Q: The target is a JmjC domain-containing protein from Thermotogaceae: MDEPIKMSSAEKLTPLIEGLQARKIKFESPSVGKAEIHRDWHDLYVVLEGRAKVQLGELSGQIDEVSVGELRSNEMKVEQEIELTEGDILLIPAGVAHRTIVDSFYLQWVFKIPRVRG

The starting antibody Fv, numbered sequentially along each chain, is: VH: QVQLQQSGPRLVRPSQTLSLTCAISGDSINYREEGWSWIRQSPSRGLEWLGRTYFDDKWHDDYAVSVKSRITVNPDTSRNQFTLQLNSVTPEDTALYYCAREYIDDFRGVVQTRYWGQGTLVTVSS VL: QSALTQPASVSGSPGQSITISCTGTSSDGGNLKYVSWYQQHPDKAPKVLLYEDSHRASGVSSRFSGSKSGNTASLTISGLQAEDQADYHCSSVASGLTVVFGGGTKLTVL

A: Every structure and binding outcome here comes from computation rather than experiment.

Q: What's the binding outcome of heavy-chain H60L?

A: No meaningful shift is predicted. In CDR-H2, His60 only grazes target Lys12, while leucine rests against it. The closer contact brings no clear benefit, so the starting design remains the template, the best design so far.

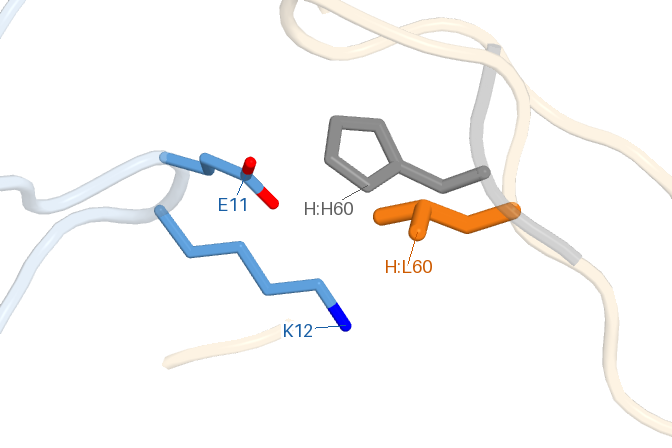
Heavy-chain H60L beside target Glu11 and Lys12, with the old side chain gray, the new one orange and target residues blue. These views use one predicted model apiece and draw its polar contacts as dashes; the text goes by what most predictions agree on, which may be fewer bonds.

Q: How's binding affected by heavy-chain D106N?

A: It isn't, really, in the prediction. Asp106 in CDR-H3 lies against target Lys12, whereas asparagine finds no steady partner. Contacts elsewhere come and go, perhaps cancelling out, and the template stays.

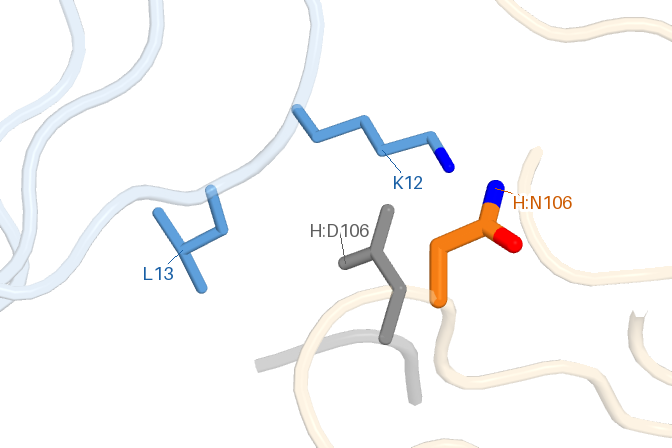
Heavy-chain D106N with target Lys12 and Leu13.

Q: After heavy-chain D106F, how well does this antibody bind?

A: Better than before, by the prediction. The side chain leaves target Lys12 and settles against target Arg23, plausibly because an aromatic ring suits arginine's flat, positive end. Heavy-chain Arg32 also loses its close approach to that like charge and gains a hydrogen bond to the backbone of target Lys26. This becomes the template.

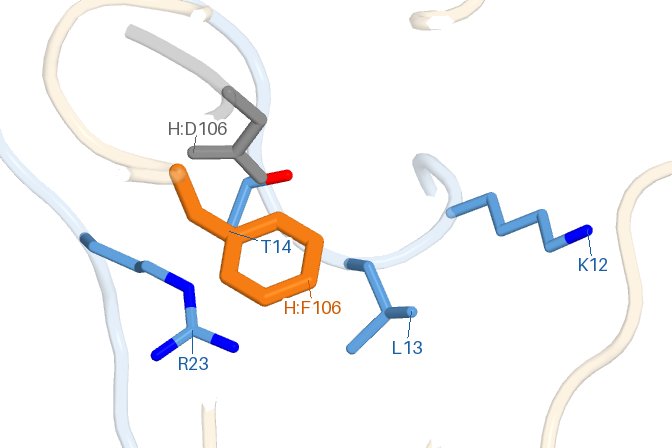
Heavy-chain D106F with target Lys12, Leu13, Thr14 and Arg23.

Q: Assume heavy-chain R114V is introduced. Is binding predicted to drop?

A: No, it's predicted to rise. Arg114 in CDR-H3 touches target Val66 and hydrogen-bonds to its backbone, while valine makes no lasting contact. Heavy-chain Gln112 loses a hydrogen bond to target Ser67 as well. The contacts don't explain the gain, but the mutation carries forward.

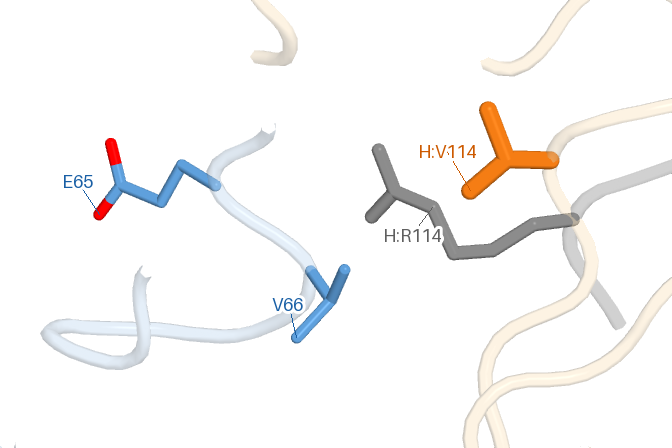
Heavy-chain R114V with target Glu65 and Val66.

Q: Would heavy-chain Y103V hurt the antibody's grip?

A: Yes, it's expected to weaken binding. Tyr103 in CDR-H3 spreads across target Val66, Ser67 and Arg72. Valine meets target Asp64 and Val66 instead, and is probably too small to cover the same surface. The template keeps tyrosine.

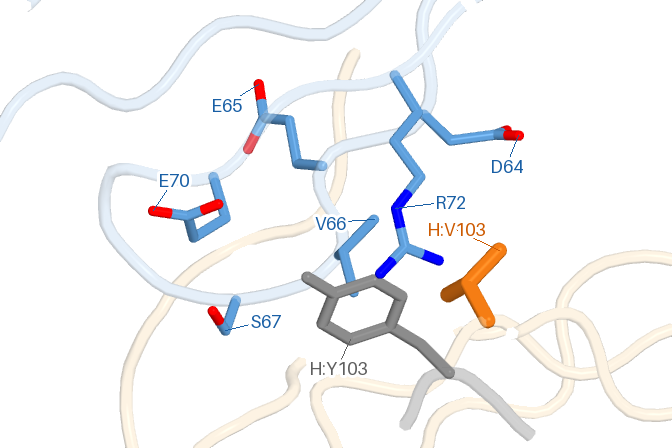
Heavy-chain Y103V with target Asp64, Val66, Ser67 and Arg72.

Q: What's the outcome of heavy-chain E34L?

A: A large reduction in predicted binding. Glu34 in CDR-H1 forms salt bridges with target Lys34 and Arg72. Leucine has no charge to pair with either and merely brushes the lysine, which likely accounts for the loss. Glutamate stays.

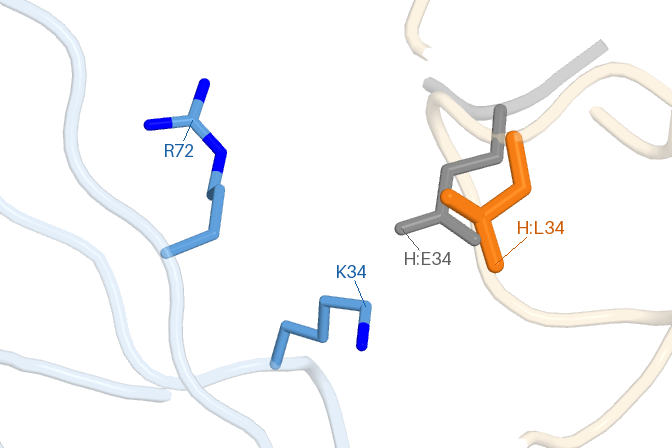
Heavy-chain E34L with target Lys34 and Arg72.

Q: How does heavy-chain R32D affect binding?

A: Very negatively, in the prediction. Arg32 in CDR-H1 hydrogen-bonds to the backbone of target Lys26 and leans on target Phe27. Aspartate keeps only the bond from its own backbone to target Arg72. The antibody shifts position, and heavy-chain Phe106 and Phe107 both come off target Arg23. The long arginine may help set the orientation, and the template retains it.

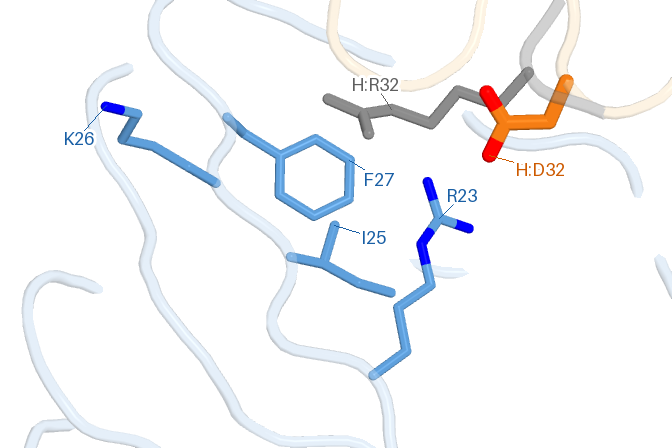
Heavy-chain R32D with target Arg23, Ile25, Lys26 and Phe27.

Q: After heavy-chain R108K, how well does it bind?

A: About as well as before, as modelled. Arg108 in CDR-H3 hydrogen-bonds to target Ser67, and lysine bonds to the backbone of target Val68 instead. One long, positive donor seems able to replace another, although heavy-chain Glu34 loses its bridge to target Arg72. This step leaves the template unchanged.

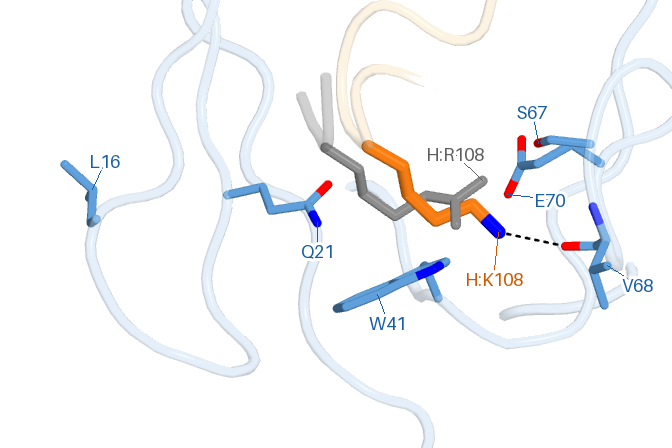
Heavy-chain R108K with target Ser67, Val68 and Glu70.

Q: Suppose the next step is heavy-chain D57R. Is binding predicted to drop?

A: Yes, it's predicted to drop sharply. Asp57 in CDR-H2 sits against target Lys26, though close to the similarly charged target Glu28. Arginine ends up near target Arg23, where repulsion may unsettle the interface: heavy-chain Arg32 lets go of target Lys26 and Phe27, and heavy-chain Glu34 loses its bridge to target Arg72. The mutation is left behind.

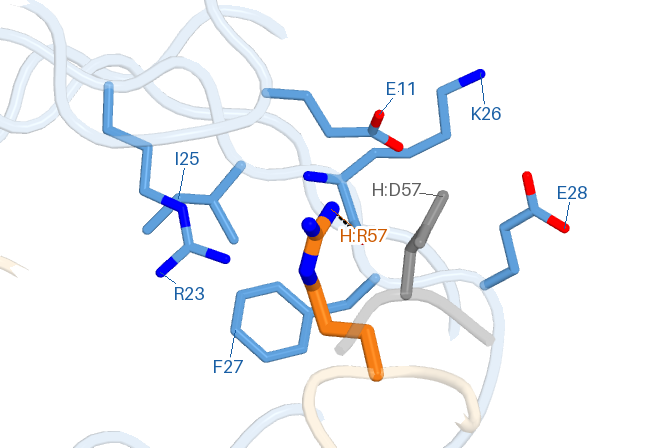
Heavy-chain D57R with target Arg23, Lys26, Phe27 and Glu28.

Q: Would the heavy-chain R108G variant loosen the grip?

A: Yes, computed binding weakens. Glycine gives up the hydrogen bond to target Ser67 and, unlike lysine, offers no replacement. Heavy-chain Arg32 and Glu34 also lose polar contacts, and a more flexible loop might add to the cost. Arginine remains.

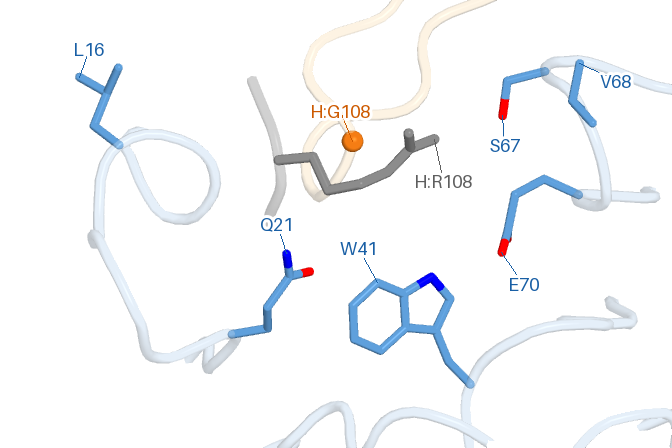
Heavy-chain R108G with target Ser67, Val68 and Glu70.

Q: What's the binding outcome of light-chain H55R?

A: A large predicted reduction. Histidine and arginine both rest on target Val68 from this CDR-L2 position, but light-chain Glu52 loses its packing and its hydrogen bond to that valine's backbone. The longer, charged side chain may do its harm by disturbing a neighbour. The template keeps histidine.

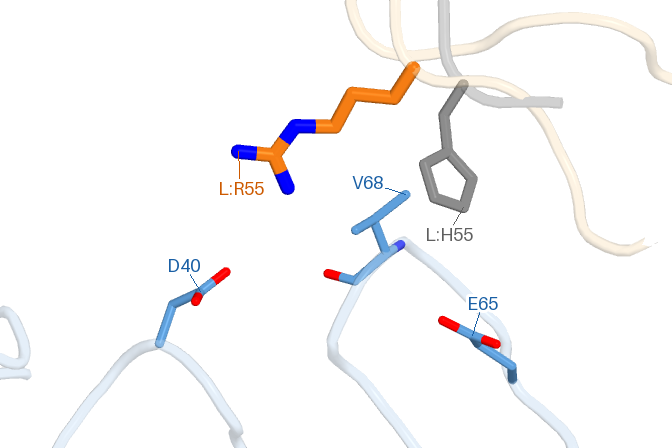
Light-chain H55R with target Asp40, Glu65 and Val68.

Q: How's binding affected by heavy-chain D56Q?

A: Negatively, and by a wide computed margin. Asp56 in CDR-H2 forms a salt bridge with target Arg23. Neutral glutamine still touches that arginine but cannot pair with its charge, and heavy-chain Phe106 loses contact with it too. Aspartate may hold the arginine in place for the ring, and it stays.

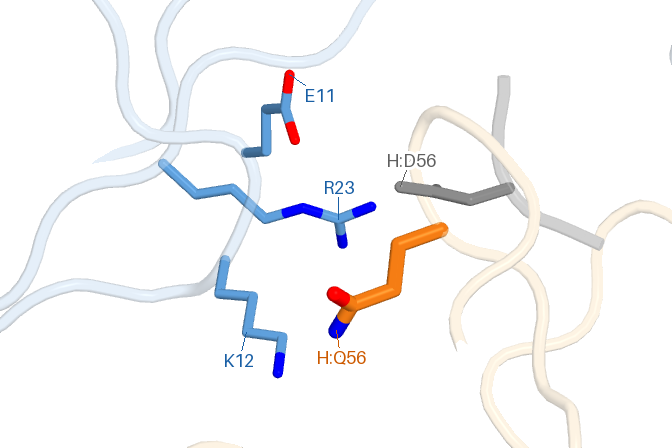
Heavy-chain D56Q with target Glu11, Lys12 and Arg23.

Q: With heavy-chain V114L, how well does the antibody bind?

A: It's expected to bind better than before. Valine has no steady partner, while the longer leucine reaches target Val66, a hydrophobic pairing that plausibly helps. Heavy-chain Tyr54 also gains a hydrogen bond to target Lys12. Leucine joins the template.

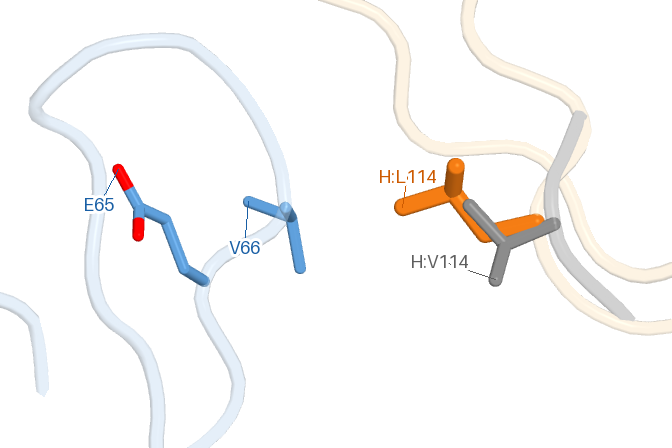
Heavy-chain V114L with target Glu65 and Val66.

Q: Assume heavy-chain Q112N is added. Does predicted binding fall?

A: No, it's predicted to rise. Gln112 in CDR-H3 only skims target Val66 and Ser67, whereas asparagine hydrogen-bonds to the backbone of that valine. The shorter amide apparently fits the spacing better, even though heavy-chain Tyr54 loses its bond to target Lys12 and light-chain Tyr51 comes off target Val68. This is the new template.

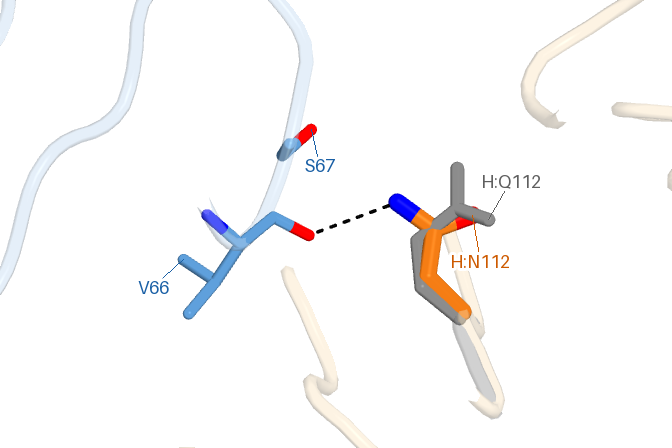
Heavy-chain Q112N with target Val66 and Ser67.

Q: Would heavy-chain F106N hurt its hold on the target?

A: Yes, modelled binding weakens. The ring's contact with target Arg23 disappears, and asparagine again finds no stable partner. That supports the idea that aromatic packing is useful here, so phenylalanine stays.

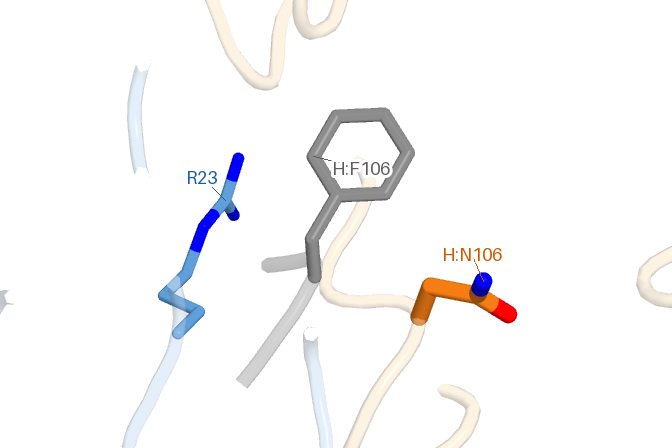
Heavy-chain F106N with target Arg23.

Q: What's the outcome of heavy-chain Y103K?

A: A large reduction in expected binding. Tyrosine covers target Val66, Ser67 and Arg72, but the lysine variant can't be placed reliably on the target, so its contacts are unknown. Since valine also fares worse, losing the broad ring is a plausible cause. The template is unchanged.

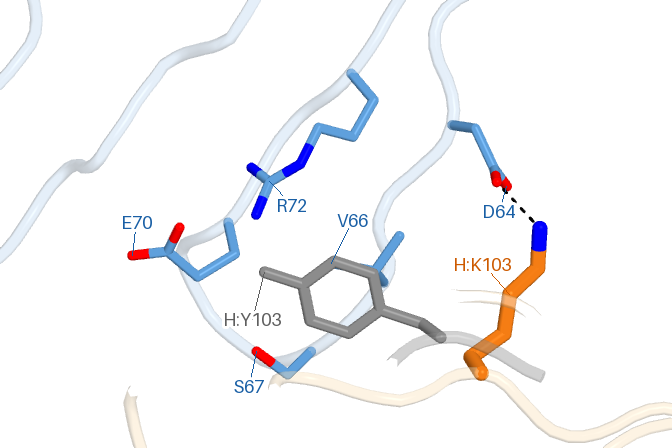
Heavy-chain Y103K with target Val66, Ser67 and Arg72.

Q: Which design comes out best overall?

A: The one carrying heavy-chain D106F, Q112N and R114L, the last by way of valine. It's predicted to bind far better than the start, and its interface is modelled with confidence. Its sequence is: VH: QVQLQQSGPRLVRPSQTLSLTCAISGDSINYREEGWSWIRQSPSRGLEWLGRTYFDDKWHDDYAVSVKSRITVNPDTSRNQFTLQLNSVTPEDTALYYCAREYIDFFRGVVNTLYWGQGTLVTVSS VL: QSALTQPASVSGSPGQSITISCTGTSSDGGNLKYVSWYQQHPDKAPKVLLYEDSHRASGVSSRFSGSKSGNTASLTISGLQAEDQADYHCSSVASGLTVVFGGGTKLTVL

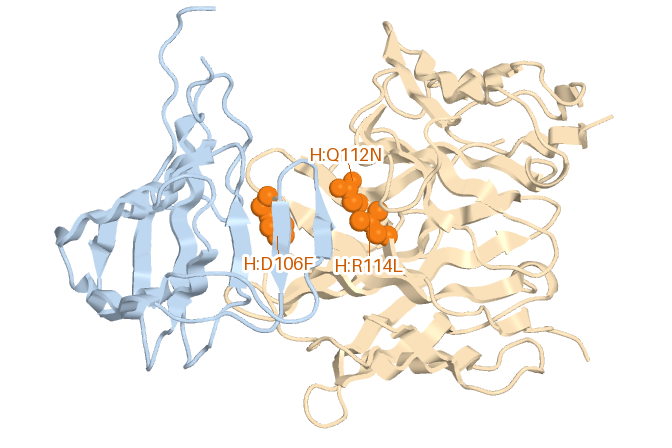
The whole final complex, with the target pale blue, the antibody pale orange and side chains that differ from the start as orange spheres.

Q: What does this target want from a binder?

A: The predictions favor acidic side chains facing its positive ones: heavy-chain Glu34 at target Lys34 and Arg72, and heavy-chain Asp56 at target Arg23. They also favor aromatic rings, with heavy-chain Phe106 on target Arg23 and heavy-chain Tyr103 across target Val66, Ser67 and Arg72, along with the long reach of heavy-chain Arg32 to target Lys26 and Phe27.

Along target Val66 to Val68, they prefer a short amide at heavy-chain 112, leucine at heavy-chain 114, and arginine or lysine at heavy-chain 108.

They argue against neutralizing those acids, replacing the rings with small or charged side chains, reversing the charge at heavy-chain 32 or 57, and placing glycine at heavy-chain 108 or arginine at light-chain 55.